Interviewer: What is the target?

Designer: An ApaG domain-containing protein, or possibly one domain of it. The site is mostly β-strand, with nearby loop residues.

Interviewer: The target's sequence is MVTKVTKGIKISVETKFEGSIYREHQLFQAFSYTITIENLSKDTIQLLNRFWEIRDALKLPEYVEGEGVIGKKPVIPPQQKHSYSSGCLLSSPIGSMNGYYEMLNFSTGKTFKVSIPNFKLSAPFILN

The starting minibinder is QEKRSEARELLEILASAIKKGRDIKFEIGDEKFYLGPNFAKFLAEILEENPDIKDFSELFEFLQ

This is the structural model for those sequences.
Amino acid sequence: MVTKVTKGIKISVETKFEGSIYREHQLFQAFSYTITIENLSKDTIQLLNRFWEIRDALKLPEYVEGEGVIGKKPVIPPQQKHSYSSGCLLSSPIGSMNGYYEMLNFSTGKTFKVSIPNFKLSAPFILN
Amino acid sequence: QEKRSEARELLEILASAIKKGRDIKFEIGDEKFYLGPNFAKFLAEILEENPDIKDFSELFEFLQ
Repeated sequence: MVTKVTKGIKISVETKFEGSIYREHQLFQAFSYTITIENLSKDTIQLLNRFWEIRDALKLPEYVEGEGVIGKKPVIPPQQKHSYSSGCLLSSPIGSMNGYYEMLNFSTGKTFKVSIPNFKLSAPFILN
Repeated sequence: QEKRSEARELLEILASAIKKGRDIKFEIGDEKFYLGPNFAKFLAEILEENPDIKDFSELFEFLQ
């Protein structure tokens, strides 16, 4: 588990190897990740957008952006948290992800970035 | 009359495999899947909640 705090917003990430998929004569490794977003600030915030850098050991970095997380733009009051799980495919058994969320602060009406700490993705069979 | 999408086919196979309660090895056409039951259930739930997802590539684009 990796954790980082940005402007009073705590991001924690847990990962899991979930299996393999053969598709179109190519092997992919499937990973899940669970992110917990805890609002330690005094202001209500809303997650608006996500931005990822996905590093696959056999490929150039891939960049992903999108609205919300799992189809939602959660509103998180002070001292509350939101958790969600999602997934990622790599063509290699090793990689990593990092990025940030764009958040809205309801008290200021302004957006700000919250860093997602870099986390590694590795399939257990490569550790032997 | 609607044509079945790849995502609907995947959902049906995942649902059947989950009912069997085992680690899941299944095939769709020439594709092979080796997934744990909890992740298979998670994927099935995503597909059920998001009928606009039409194929496997869109599924992982949505997740990422």

How do they meet?

Designer: The binder's second strand pairs with the target's strand from Glu18 to Tyr22, while its helices and tail reach across the neighbouring surface. All structures and binding changes here are computed, and none is confirmed by measurement.

Interviewer: Rate the binder mutation Glu31Asp as positive, negative or null for affinity.

Designer: Positive, by prediction, so it carries forward. Both side chains form a salt bridge with target Arg23, but the shorter Asp hydrogen-bonds to the backbone of target Glu24, where Glu sat near its like charge. Easing that repulsion may be what helps.

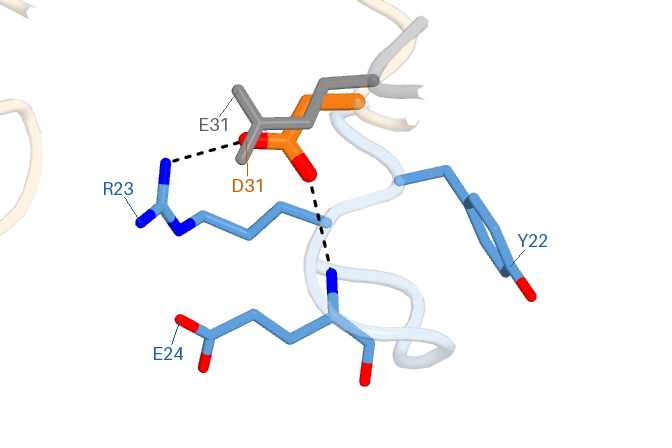
Binder Glu31Asp beside target Tyr22, Arg23 and Glu24, with the old side chain gray, the new one orange and target residues blue. Here and below, any dashes link polar atoms that lie close in one sampled model; the text counts only contacts that most of the models share.

Interviewer: How does Ile18Val with Ser57Asp look for binding?

Designer: Promising: predicted binding improves, and both stay. Position 18, in the first helix, makes no steady target contact either way. In the third helix, Ser57 only grazed target Arg23, whereas Asp forms a salt bridge. Since they arrive together, neither can take the credit.

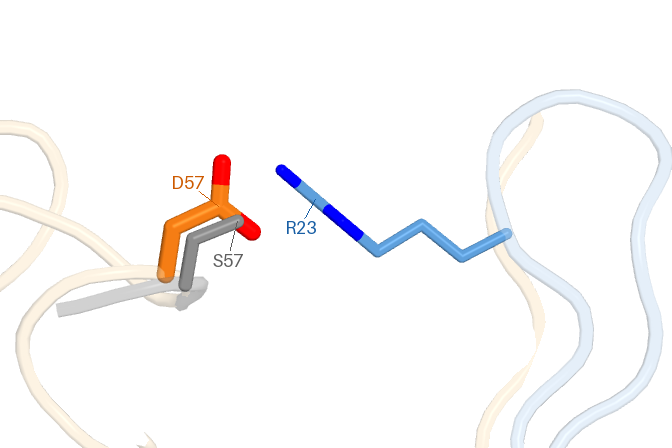
Binder Ser57Asp with target Arg23.

Interviewer: How does Gly36Thr affect the favourability of binding?

Designer: It goes up in the model, making this the best design so far. This loop residue keeps its backbone hydrogen bond to target Glu18, and Thr adds packing and another hydrogen bond there. Those probably outweigh binder Leu35 losing contact with target Gly19.

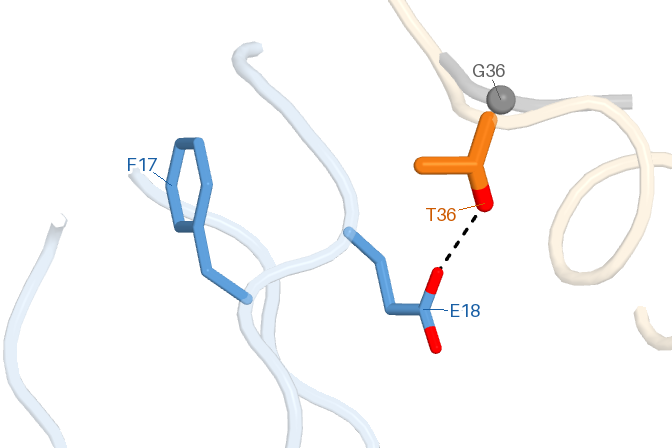
Binder Gly36Thr with target Phe17 and Glu18.

Interviewer: Would a mutant with Phe33Ala, Phe39His and Phe56Leu bind better or worse than that?

Designer: Far worse, by prediction, so it is dropped. On the pairing strand, Ala33 hardly reaches target Ile21, which Phe packed against. In the helices, His39 keeps target Glu18 but loses Ser32, and Leu56 keeps target Arg23 but loses Ile21 and Leu89. Thinner hydrophobic packing is the likely cause, though I can't apportion the blame.

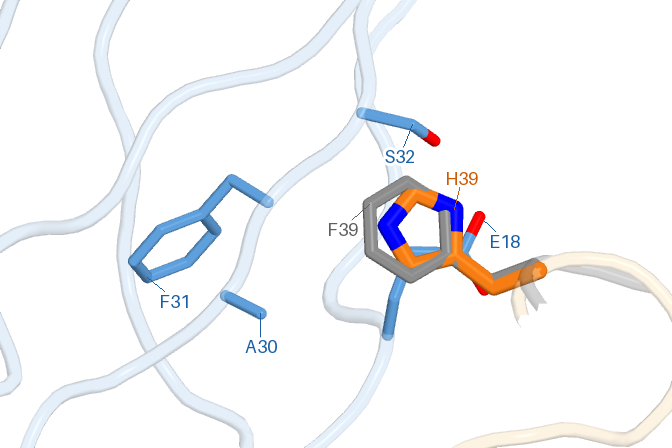
Binder Phe39His with target Glu18, Ala30, Phe31 and Ser32.

Interviewer: Do Phe39Trp, Phe62Trp and Gln64Arg together strengthen, weaken or preserve binding?

Designer: They weaken it, by this estimate, and are set aside. Trp39 adds contact with target Ala30, but Trp62 loses target Gly71. The terminal Arg64 gains a salt bridge with target Glu62 while giving up hydrogen bonds to target Trp52 and Leu89. Binder Phe60 and Leu63 also leave target Gly87, so the bulkier set may unseat the binder's tail.

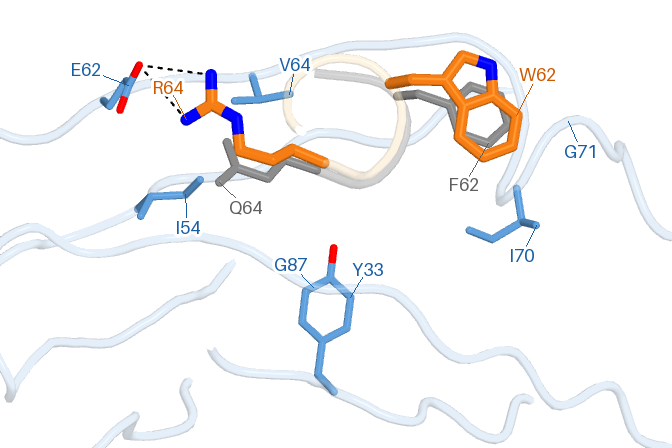
Binder Gln64Arg and Phe62Trp with target Tyr33, Ile54, Glu62, Val64, Ile70, Gly71 and Gly87.

Interviewer: Does Asp31Val make the binder bind better?

Designer: No, predicted binding stays about the same, and Asp remains. Val still packs against target Arg23, without the salt bridge or the hydrogen bond to target Glu24, and other contacts shift both ways. Perhaps escaping Glu's repulsion matters more here than carrying a charge.

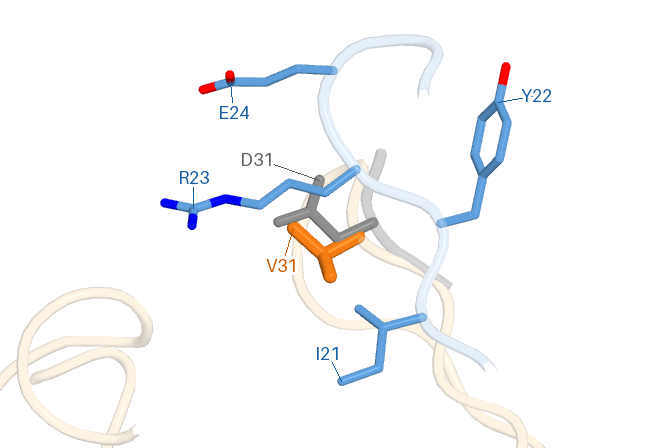
Binder Asp31Val with target Ile21, Tyr22, Arg23 and Glu24.

Interviewer: How would you rate Tyr34Asp for affinity?

Designer: Null, most likely, going by the model, so Tyr stays. This strand residue loses its packing against target Tyr22 but keeps its backbone hydrogen bond to target Ser20, which suggests the ring contributes little.

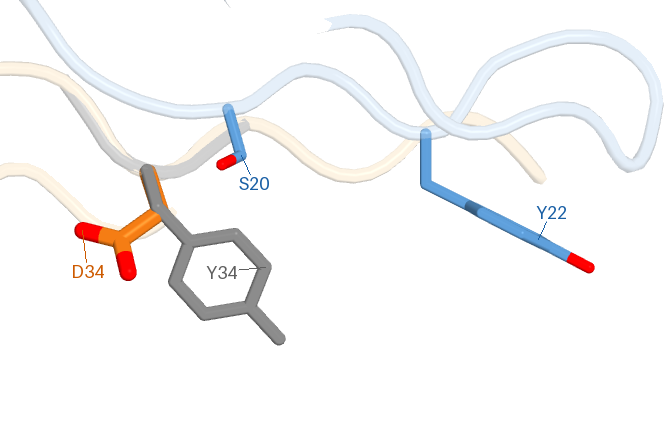
Binder Tyr34Asp with target Ser20 and Tyr22.

Interviewer: How does Leu35Val look?

Designer: Poor; computed binding deteriorates, and Leu is kept. Both pack against target Ile21 from the pairing strand, so the contacts don't explain the loss.

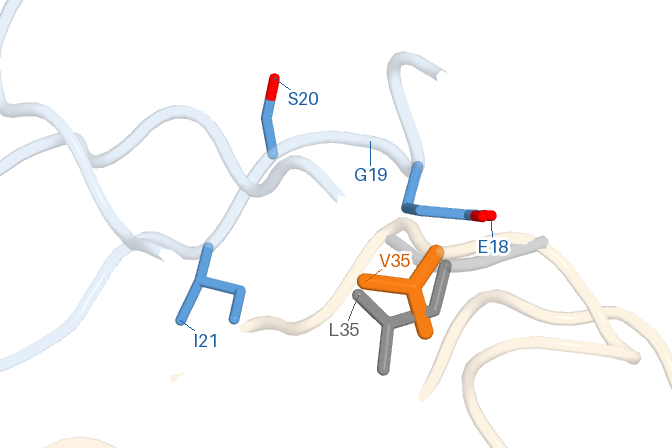
Binder Leu35Val with target Glu18, Gly19, Ser20 and Ile21.

Interviewer: What does Tyr34Phe do to the favourability of binding?

Designer: It is predicted to be essentially unaffected, so we keep Tyr. Phe lacks the hydroxyl and no longer rests on target Tyr22, but the backbone bond to target Ser20 holds.

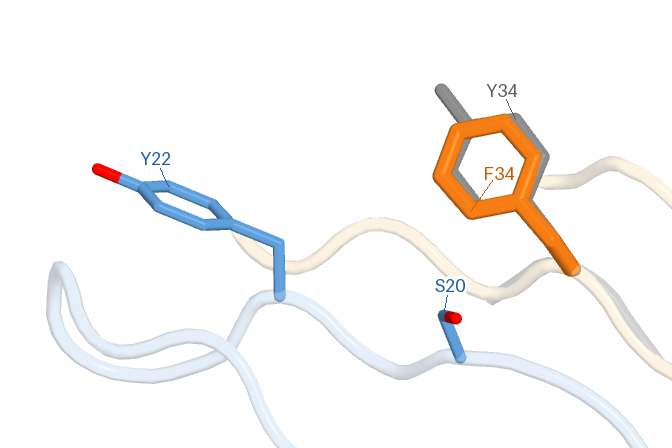
Binder Tyr34Phe with target Ser20 and Tyr22.

Interviewer: Suppose I order Phe62Asp. Is it better or worse than the best design so far?

Designer: Worse; predicted binding drops sharply, and the mutation is discarded. Phe, late in the third helix, lies against the target's loop at Ile70 and Gly71. Asp abandons that patch and merely brushes target Arg50, while the binder's tail loses hydrogen bonds to target Tyr33 and Leu89. The ring probably anchors this end, a job ill suited to a small charged group.

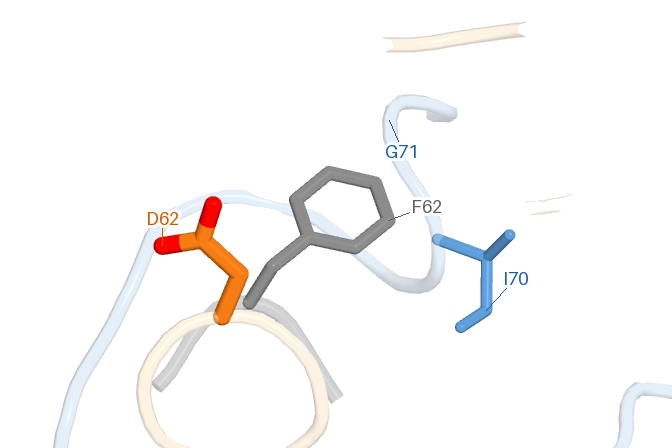
Binder Phe62Asp with target Ile70 and Gly71.

Interviewer: What is your best estimate for Asn38Ile?

Designer: It preserves binding, by this estimate, and isn't adopted. Either residue, in the second helix, only skims target Lys16, so the added hydrophobicity seems to have little to work with.

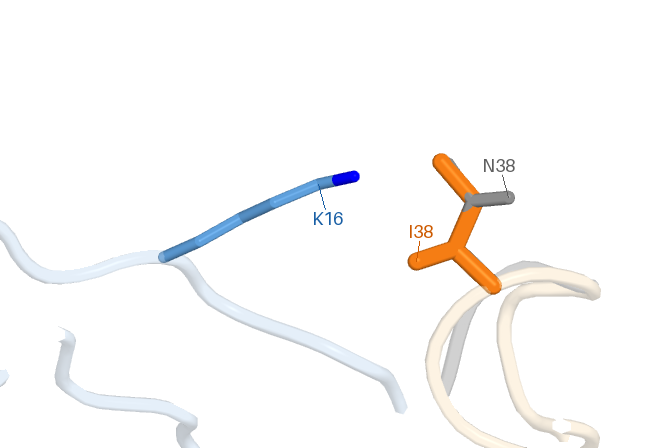
Binder Asn38Ile with target Lys16.

Interviewer: Does Tyr34His improve binding?

Designer: No, it is modelled as about the same, and Tyr stays again. His loses the contact with target Tyr22 and retains the backbone bond to target Ser20, while binder Asp31 lets go of the target's Glu24 backbone. Position 34 seems to work mainly through its main chain.

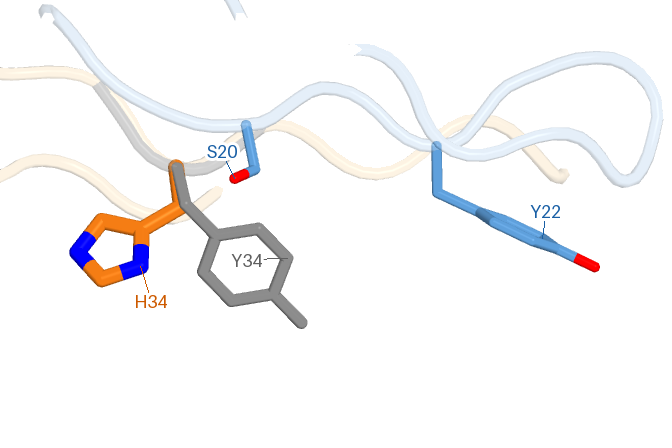
Binder Tyr34His with target Ser20 and Tyr22.

Interviewer: Is Asp57Asn positive, negative or null?

Designer: Null, as predicted, so Asp remains. The neutral amide gives up the salt bridge and is left just short of firm contact with target Arg23. That bridge therefore looks dispensable, and is a doubtful explanation for the earlier gain from Ile18Val with Ser57Asp.

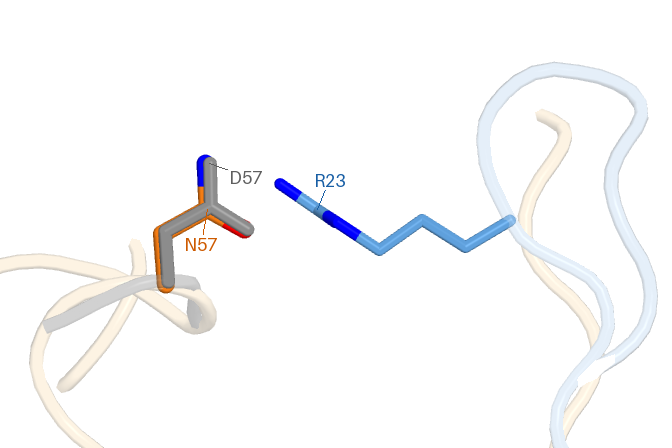
Binder Asp57Asn with target Arg23.

Interviewer: How do Asp31Val, Phe42Ile and Gln64Lys look together?

Designer: Promising: computed binding improves, and all three carry forward. Val31 keeps only its packing on target Arg23, and Ile42, in the second helix, sits against target Ser85 and Ser86 as Phe did. Lys64 retains backbone bonds to target Arg50 and Trp52, adds one to Tyr33, and trades contacts with Cys88 and Leu89 for packing on Val64 and a salt bridge with Glu62, all on the target. Binder Asn38 now engages target Glu18, while binder Phe56 leaves target Ile21 and Arg23.

Asp31Val alone was neutral, which points to the other two or the combination. The new bridge isn't a sure explanation, since the weaker Arg64 mutant had it too.

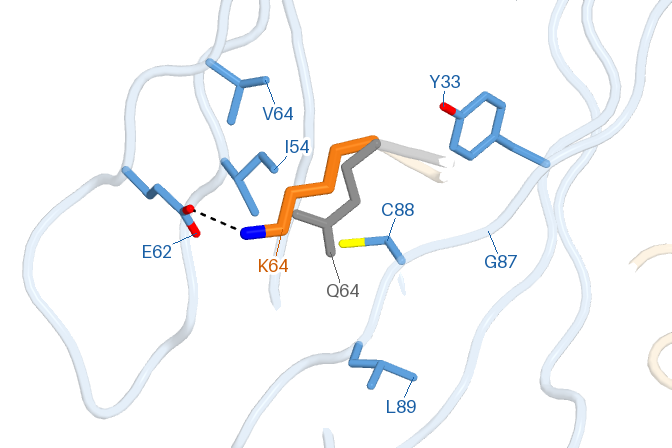
Binder Gln64Lys with target Tyr33, Ile54, Glu62, Val64, Gly87, Cys88 and Leu89.

Interviewer: How is the favourability of binding affected by Tyr34Asp, Leu35Val and Asn38Arg?

Designer: It goes down in the prediction, so none is kept. Asp34 holds the backbone bond to target Ser20 but stops packing there, and Val35 packs on target Ile21, which Leu now only grazes. Arg38 swaps Asn's hydrogen bond and packing at target Glu18 for a salt bridge and leans on target Lys16. Binder Phe39 also loses target Gly87. Leu35Val is a reasonable suspect, having lowered predicted binding on its own.

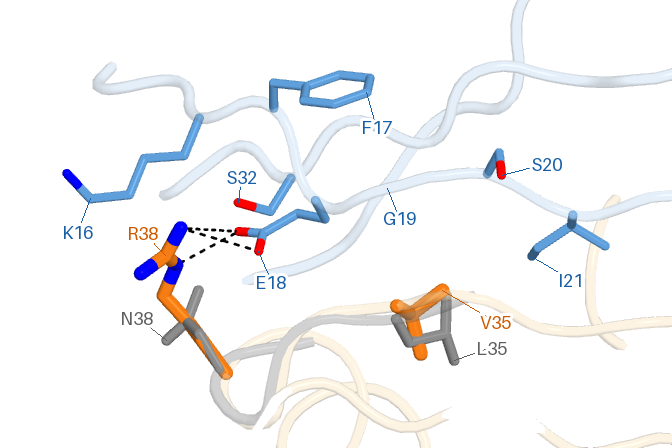
Binder Asn38Arg and Leu35Val with target Lys16, Phe17, Glu18, Gly19, Ser20, Ile21 and Ser32.

Interviewer: Does Lys32Ile bind better or worse than the best design so far?

Designer: Neither; it is expected to be about the same, and Lys stays. Both residues pair with the backbone of target Tyr22 and pack against it, so this strand position appears not to need a charge.

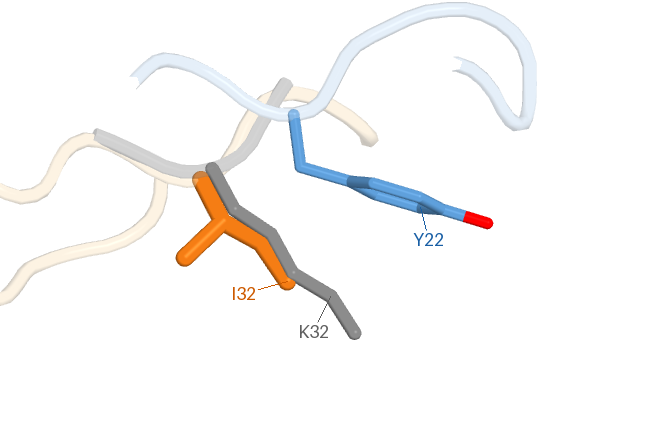
Binder Lys32Ile with target Tyr22.

Interviewer: Which design is best overall?

Designer: The one carrying Ile18Val, Glu31Val, Gly36Thr, Phe42Ile, Ser57Asp and Gln64Lys relative to the start. It is predicted to bind far better, and its modelled interface is confident.

Its sequence is QEKRSEARELLEILASAVKKGRDIKFEIGDVKFYLTPNFAKILAEILEENPDIKDFDELFEFLK

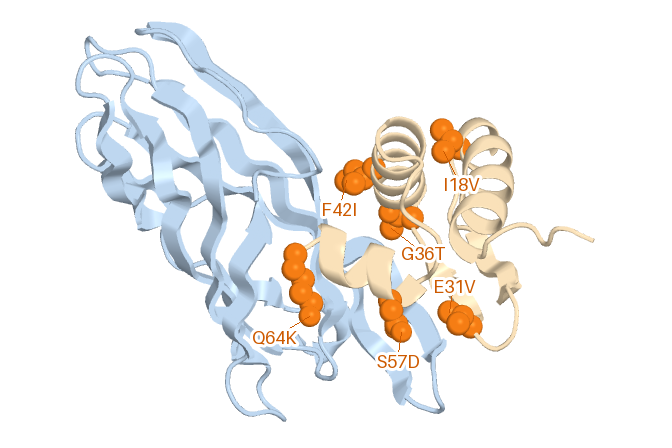
The final complex, with the target pale blue, the binder pale orange and side chains that differ from the start as orange spheres.

Interviewer: So what does this target want from a binder?

Designer: The predictions favor backbone pairing from binder positions 32, 34 and 36 to target Tyr22, Ser20 and Glu18. The first two tolerate different side chains, while 36 does better with Thr than Gly. They favor Leu at 35 and hydrophobic rings, with Phe33 and Phe60 on target Ile21, Phe39 near target Ser32 and Phe62 on target Ile70. The tail should keep its backbone hydrogen bonds, and Lys64 with Ile42 suits the best combination. Near target Arg23, Asp or Val serves at 31, and the charge at 57 looks optional.

They argue against Asp at 62, Val at 35, shrinking the rings at 33, 39 and 56 together, and enlarging 39, 62 and 64 together. An extra salt bridge is no guarantee of better predicted binding.